Fitting a helical minibinder to a CHRD domain-containing protein

A binder for the CHRD domain-containing protein from Ramlibacter has to cover a surface of mixed chemistry. The site combines strands bearing phenylalanine, methionine and threonine with loops rich in glycine and alanine, where the backbone is part of what a partner meets. The problem is to bury the nonpolar groups without stranding polar ones or straining the binder's own fold.

The target sequence is: MRAPVLLSNLASLCALAACATTPDPVVVPLAPAPSNAGSFAQATLLPAPDGTRMTVFFTAAGPQPTSPLHVYTYLYEGRCEALPQQPARALNDNVLVRTANGDIAQSRRGAFMLSHAVPLPLAELADGRYALVLRSSPADGGGLLYCGELRGLA

The starting binder, a helical design of 63 residues, is: QSFSESDIQFIIQQRRQAEQMLKQAEEKAKENGSDDVKENLEYVREFAKEFSDKYEYFFQYSQ

In silico complex, binder last:
């Protein structure tokens, strides 16, 4: 009878359970500011040992940005229609925009990526307290590019 | 450098999210076919293609 096969399947299931317990990402659409009308942006949040890994994808960096592209990412406590004057946190670990293939971004439109290591647990980051804001560099006026409210796990 | 289990899951999740973003962007483009939307949609397609190619390369050659 197939008792050894059942034990084998249990061992394989335990190994696959480690892969199958990978947490689902939180996906947040980001609305473009009027200066970026017609563009698309999305943040993807994954848990990490030291907090949250965030990747932001976007297609436009505002009108006439300086090259290479620098985009500044902030967490605000509030909603996009009522942002406070000061952010709660600036995600300064990366401002250098890259294209999806890894090149340094040089144009105002493209397949752009920006990644962050956020020192907050995903459950806290995505509980509806924060808005994620992308701004142009100070050299480009620091204007709002995108905003989206971080909502996910209850 | 070897791929960790978390790196593998990141590639899987990125491809899935890129495909979802593309689907949503294509539906928005049907509702609003302005030149700006059409140009930006091509960059969403480029993004989705890049991660689809990375996913297929990874799984074809990692066995």
């Amino acid at each position: 009878m197939r008792a050894p096969v059942l034990l084998s399947n249990l061992a394989s299931l335990c190994a696959l359970a480690a892969c199958a317990t990978t947490p689902d990402p939180v996906v947040v659409p980001l609305a473009p500011a009027p200066s970026n009308a017609g563009s698309f942006a999305q943040a993807t949040l994954l848990p990490a040992p030291d907090g949250t890994r965030m990747t932001v994808f976007f297609t436009a960096a505002g009108p006439q940005p300086t090259s290479p592209l620098h985009v500044y990412t902030y967490l605000y406590e509030g909603r996009c229609e009522a942002l406070p004057q000061q952010p709660a946190r600036a995600l300064n670990d990366n401002v250098l925009v890259r294209t999806a293939n890894g090149d340094i971004a040089q144009s105002r439109r493209g397949a752009f990526m920006l990644s962050h290591a956020v020192p907050l647990p995903l459950a806290e980051l995505a509980d509806g307290r924060y808005a994620l804001v992308l701004r142009s560099s100070p050299a480009d006026g620091g204007g709002l590019l995108y905003c989206g409210e971080l909502r996910g796990l209850a | 450098q070897s791929f960790s289990e978390s790196d593998i899951q990141f590639i899987i999740q990125q491809r899935r999210q890129a495909e979802q973003m593309l689907k949503q962007a294509e539906e928005k483009a049907k509702e609003n076919g302005s030149d700006d939307v059409k140009e930006n949609l091509e960059y969403v397609r480029e993004f989705a293609k890049e991660f689809s190619d990375k996913y297929e390369y990874f799984f074809q050659y990692s066995q």

All structures here are modelled, so read every effect on binding as a prediction rather than a measurement. Each mutant carries a single substitution and is compared with the parent sequence, meaning the best design so far.

We begin with glutamate 46 to arginine, in the binder's second helix, where Glu46 rests against target Ala111. Introduce this substitution and what you get is a large decline in predicted binding. The model no longer places the binder reliably, so there are no new contacts to read. Reversing the charge near target Arg109 may be unfavorable.

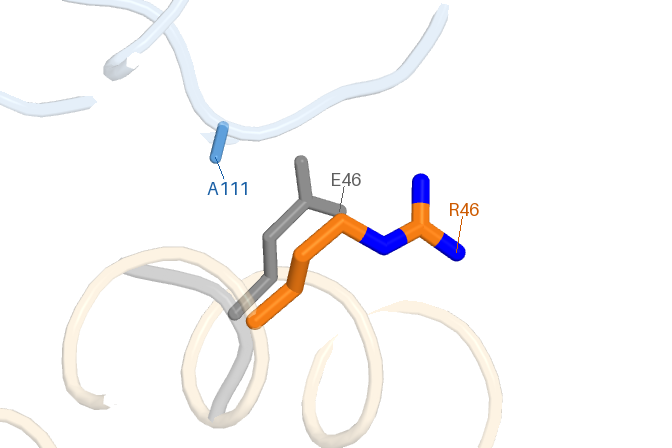
Glutamate 46 to arginine beside target Ala111, with the old side chain in gray, the new one in orange and target residues in blue. Only one of the repeated predictions is pictured each time, with dashes for its possible hydrogen bonds; only those that persist from model to model count as bonds in the text.

Glutamate 46 to isoleucine puts a branched hydrocarbon in place of the same contact with target Ala111. It seems from the modelling that this mutant binds far less strongly than the parent sequence. Its placement is also uncertain. Since a positive and a neutral replacement both fare badly, the acidic group itself may matter, though a simple touch on alanine does not explain why.

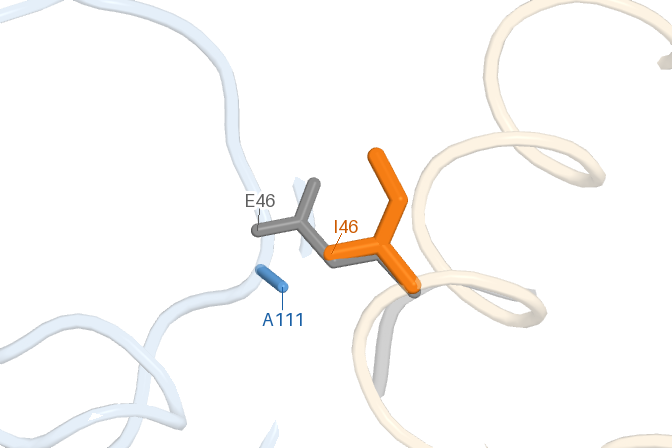
Glutamate 46 to isoleucine beside target Ala111.

Alanine 25 to lysine lengthens a first-helix residue that lies against target Phe40. The substitution compromises predicted affinity. Lys25 still meets that ring and binder Phe10 reaches target Thr55, but binder Lys28 loses Phe40 and binder Val37 loses target Gly38. The longer side chain probably crowds this corner of the interface.

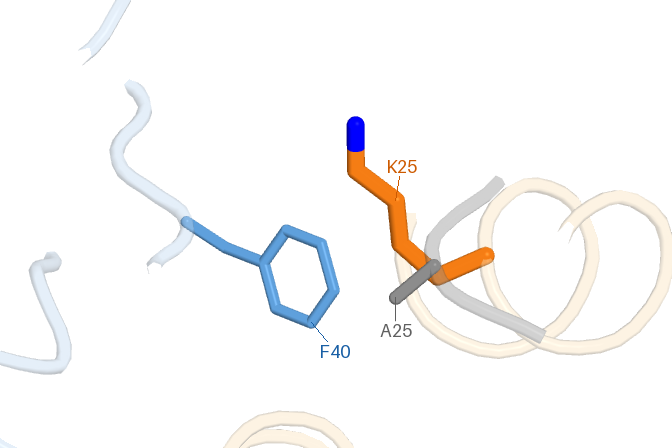
Alanine 25 to lysine beside target Phe40.

Aspartate 36 to glutamine removes the charge from a second-helix residue that forms a salt bridge with target Arg109. Here, computed binding goes down. Gln36 only grazes target Ala37 and Gly38, while binder Glu39 and Glu46 lose their packing on Arg109 and Ala111. A neutral amide cannot replace an ion pair, which plausibly loosens the hold on this loop.

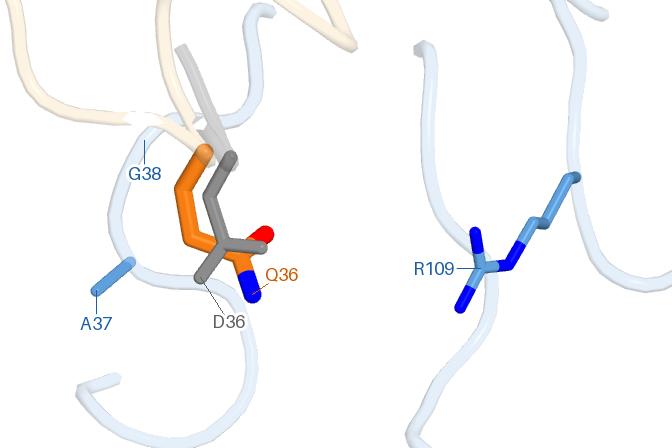
Aspartate 36 to glutamine with target Ala37, Gly38 and Arg109.

Methionine 21 to phenylalanine alters a first-helix residue nestled among target Phe40, Ala41, Gln42 and Phe57. Make this substitution and you get an improvement in predicted binding. Phe21 keeps those partners and adds target Phe58, while binder Gln17 reaches Phe57 and binder Gln20 reaches target Val27. A rigid, flat ring likely fills this aromatic patch better than a flexible chain. The gain comes even though the salt bridge from binder Asp36 disappears, so that pair is not indispensable. This mutant becomes the parent sequence.

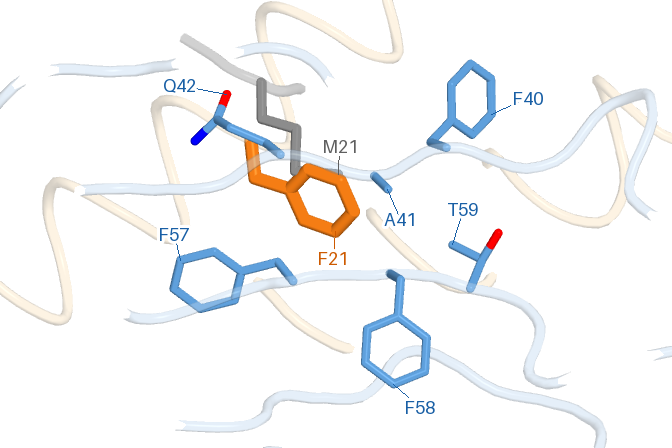
Methionine 21 to phenylalanine with target Phe40, Ala41, Gln42, Phe57, Phe58 and Thr59.

Alanine 25 to valine modestly enlarges the binder's contact with target Phe40. This mutant appears in the model to bind about as strongly as the parent sequence. Val25 stays on the ring and binder Val37 joins it, while binder Asn40 loses its packing on target Gly38 and Ser39. The trade looks even, and alanine stays.

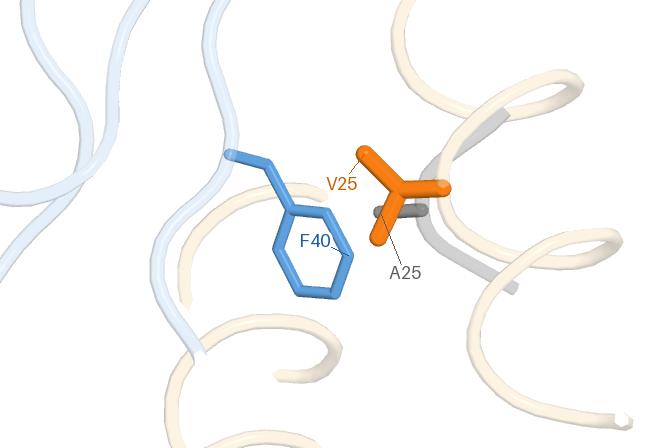
Alanine 25 to valine beside target Phe40.

Glutamine 20 to proline changes a first-helix residue that leans on target Val27. The substitution weakens predicted affinity. Pro20 still touches Val27, and binder Arg16 even gains a salt bridge with target Asp24. The likely cost lies within the binder, because proline lacks the backbone NH that a helix needs for its hydrogen bonds.

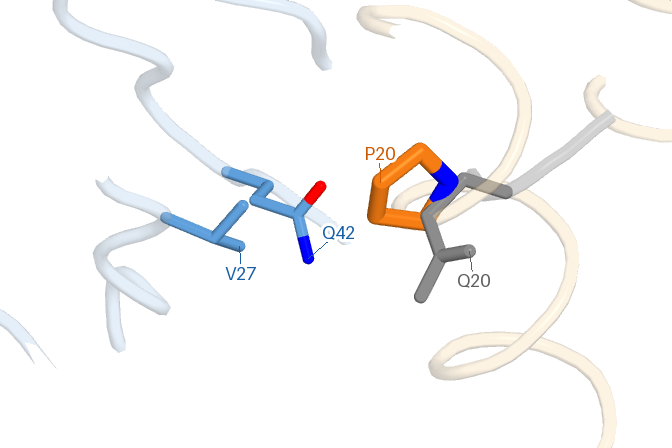
Glutamine 20 to proline with target Val27 and Gln42.

Leucine 41 to glutamine makes a second-helix residue polar, at a position that only brushes target Phe40. In the prediction, binding goes down sharply. Gln41 is just as peripheral, but binder Phe21 loses target Phe58, and the return of binder Asp36's salt bridge does not compensate. Leu41 may pack between the binder's helices and hold them in register, a job poorly suited to an amide.

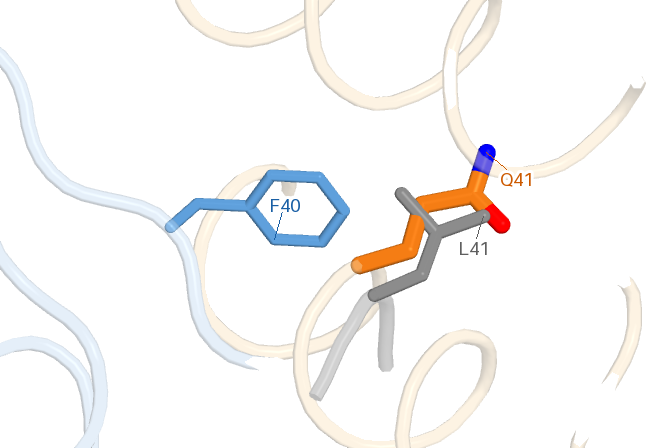
Leucine 41 to glutamine near target Phe40.

Alanine 25 to leucine puts a bulkier hydrocarbon where the binder's methyl group meets target Phe40. Introduce it and the result is a steep decline in modelled binding. Leu25 keeps the contact, and new ones form elsewhere, but binder Phe21 loses target Phe58, Gln20 loses target Val27, and Val37 loses target Gly38. Taken with lysine and valine, this suggests room for only a short side chain, with longer ones displacing their neighbors.

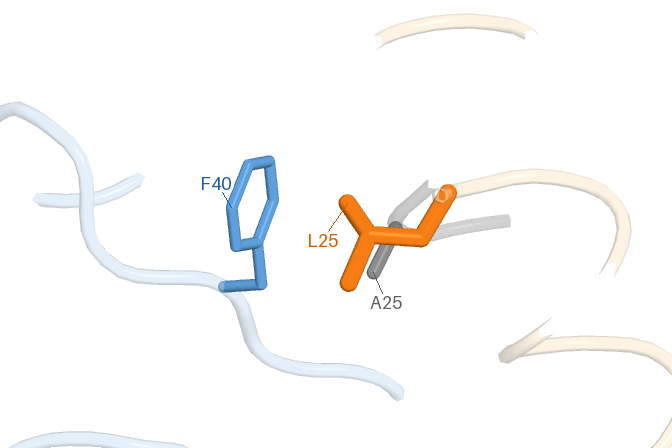
Alanine 25 to leucine beside target Phe40.

Alanine 18 to tryptophan places a large ring on the first helix, where Ala18 scarcely reaches target Phe57. This mutant is expected to bind less strongly than the parent sequence. Trp18 spreads over target Phe57, Ala100, Ala111 and Met113, while binder Phe47 loses target Phe112 and binder Phe51 loses Met113. The indole seems to compete for surface that the second helix already covers, so a well-connected new residue can still be a net loss.

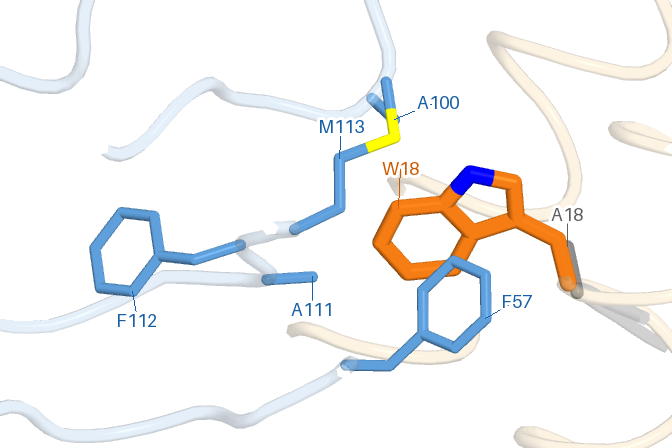
Alanine 18 to tryptophan with target Phe57, Ala100, Ala111, Phe112 and Met113.

Glutamine 24 to methionine changes a first-helix residue that, in the current parent sequence, touches target Pro29. The substitution boosts predicted affinity. Met24 lies against target Phe40 instead, with no other contacts changing. Its flexible, nonpolar chain can presumably settle on the ring without pushing neighbors aside, and sulfur pairs well with aromatic groups. This mutant, carrying both Phe21 and Met24, becomes the parent sequence.

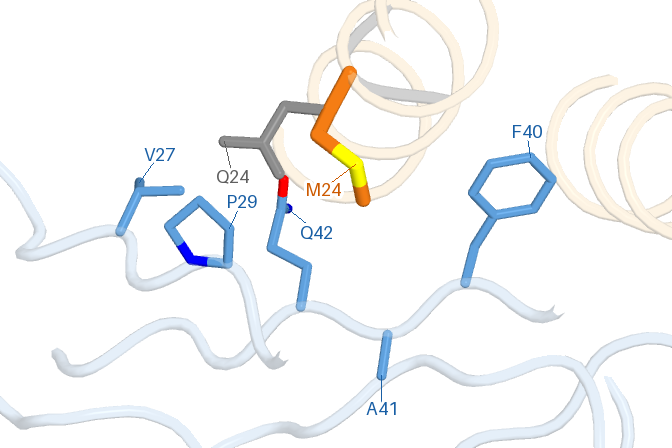
Glutamine 24 to methionine with target Val27, Pro29, Phe40, Ala41 and Gln42.

Phenylalanine 51 to tryptophan enlarges a second-helix ring that now sits on target Ala100 and Met113. Computed binding stays put. Trp51 has the same partners, and binder Phe47 slips off target Phe112. The extra bulk apparently finds nothing useful to cover, so phenylalanine stays.

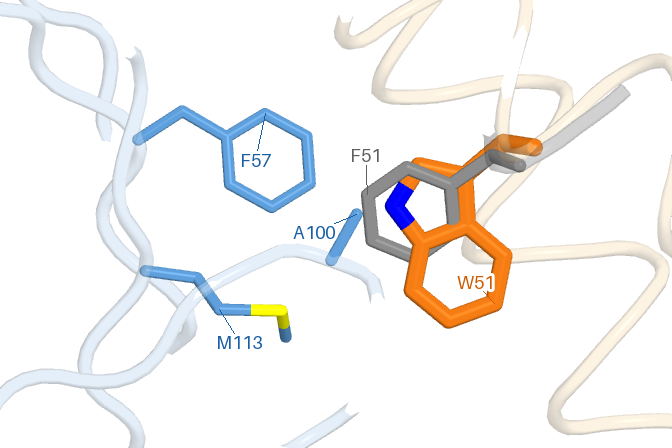
Phenylalanine 51 to tryptophan with target Phe57, Ala100 and Met113.

Phenylalanine 21 to tyrosine adds a hydroxyl to the binder ring lodged among target Phe40, Ala41, Gln42, Phe57 and Phe58. With this substitution you get a decline in predicted binding. Tyr21 keeps all that packing and adds hydrogen bonds to the backbone of Phe40 and Phe58. Those bonds may not repay the cost of stripping water from the hydroxyl and fitting it into a snug space.

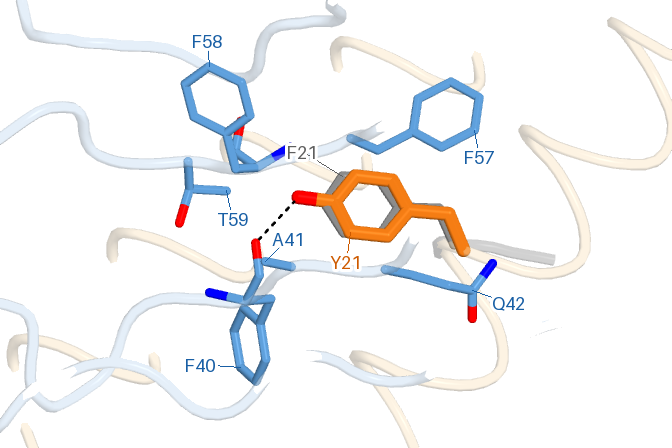
Phenylalanine 21 to tyrosine with target Phe40, Ala41, Gln42, Phe57, Phe58 and Thr59.

Lysine 54 to tyrosine replaces a second-helix residue that hydrogen-bonds to the backbone of target Ala100. The model suggests that this mutant binds less strongly than the parent sequence. Tyr54 lies against target Asn101, and the hydrogen bond is gone. A flexible chain tipped with an amine probably suits this loop's backbone carbonyl better than a stiff ring does.

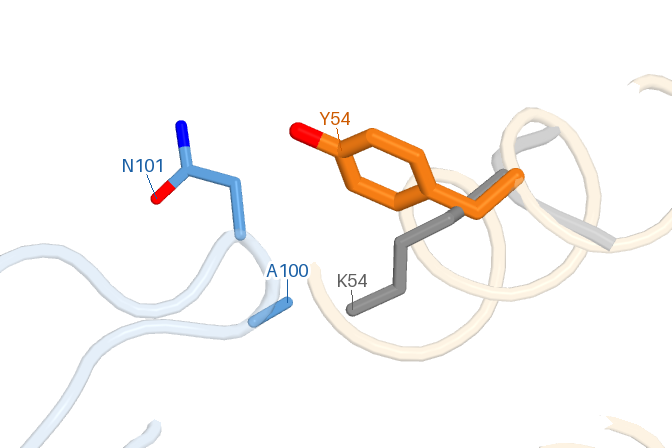
Lysine 54 to tyrosine with target Ala100 and Asn101.

Phenylalanine 3 to tyrosine falls in a loop near the binder's amino terminus, which has no lasting contact with the target. The substitution spares predicted affinity. Tyr3 also stays clear of the interface, which likely explains why the hydroxyl makes no difference. It is not carried forward.

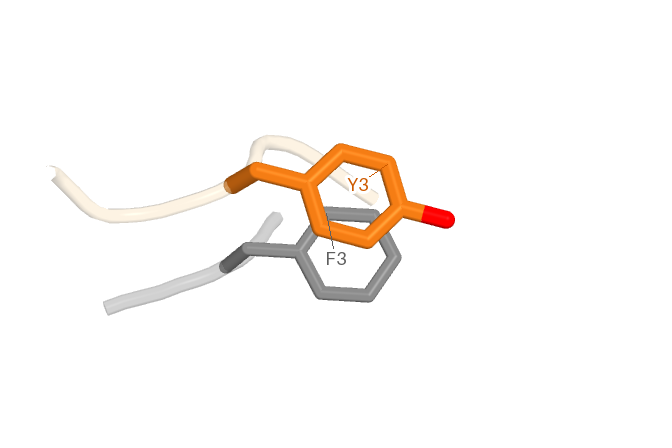
Phenylalanine 3 to tyrosine, with no target residue close enough to be drawn.

Phenylalanine 51 to valine shrinks the binder side chain covering target Ala100 and Met113. Modelled binding holds steady. Val51 retains only Ala100, while binder Phe21 gains a backbone hydrogen bond with target Gln42 and binder Met24 also meets Gln42. With both tryptophan and valine tolerated, size seems to matter little here. The parent sequence is kept.

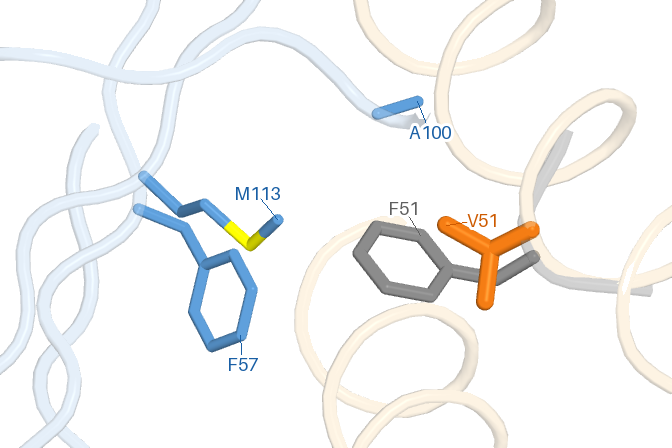
Phenylalanine 51 to valine with target Phe57, Ala100 and Met113.

Glutamine 13 to methionine changes a first-helix residue resting on target Leu46. Introduce it and there is no real shift in predicted binding. Met13 touches the same leucine and nothing new. Unlike position 24, this spot apparently offers no better partner to a nonpolar chain, and glutamine stays.

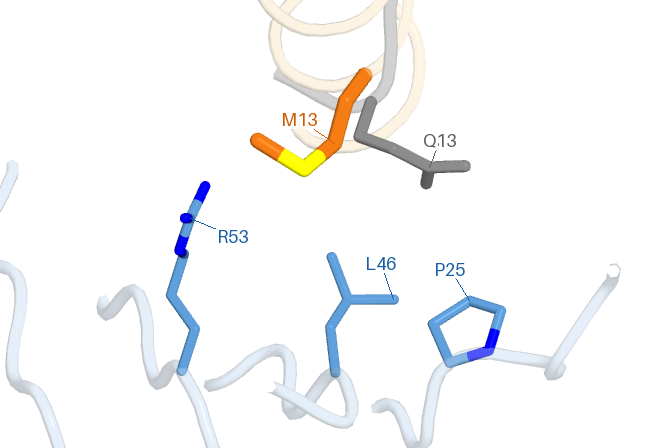
Glutamine 13 to methionine with target Pro25, Leu46 and Arg53.

Phenylalanine 47 to leucine removes a second-helix ring that contacts target Phe57, Ala100, Ala111 and Phe112. It seems, by computation, that this mutant binds about as strongly as the parent sequence. Leu47 keeps all but Phe112, and binder Glu50 picks up target Asn101. Nonpolar coverage probably matters more here than aromaticity. The parent sequence is unchanged.

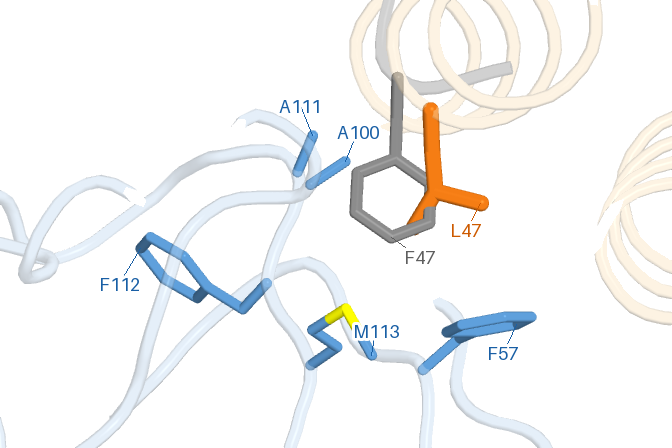
Phenylalanine 47 to leucine with target Phe57, Ala100, Ala111, Phe112 and Met113.

The best design overall combines methionine 21 to phenylalanine with glutamine 24 to methionine. It is predicted to bind far better than the starting binder, and its interface is modelled with confidence.

Its sequence is: QSFSESDIQFIIQQRRQAEQFLKMAEEKAKENGSDDVKENLEYVREFAKEFSDKYEYFFQYSQ

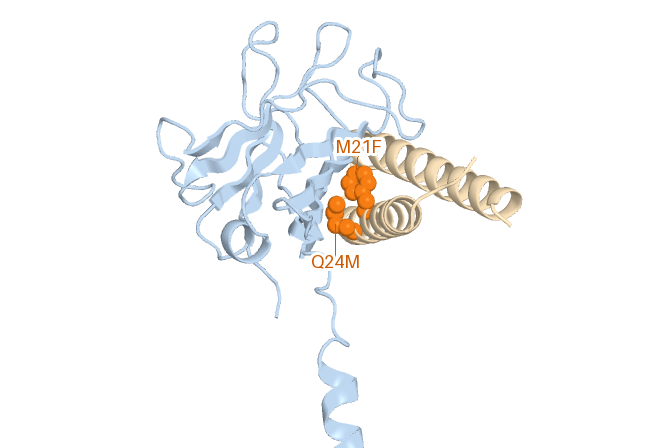
The final complex, with the target in pale blue, the binder in pale orange and the side chains that differ from the start as orange spheres.

The predictions favor a binder that fits closely around target Phe40 and Phe57. On the first helix, that means phenylalanine at position 21, methionine at 24 and a short side chain at 25, with Lys28 also on Phe40 and Gln17 on target Thr44 and Phe57. On the second helix, positions 47 and 51 provide nonpolar cover around target Ala100 and Met113, with some freedom in size.

Polar groups appear best placed against the target's loops. Binder Lys54 bonds to the backbone of target Ala100, and binder Asn40, never substituted here, bonds to target Gly38 and Thr59. The predictions also favor keeping the binder's Glu46 and Leu41, although neither is prominent in the final interface, and Asp36, although it was tested only in the starting design. They disfavor long side chains at binder position 25, tryptophan at 18, proline at 20, a hydroxyl on the ring at 21 and tyrosine in place of the amine at 54.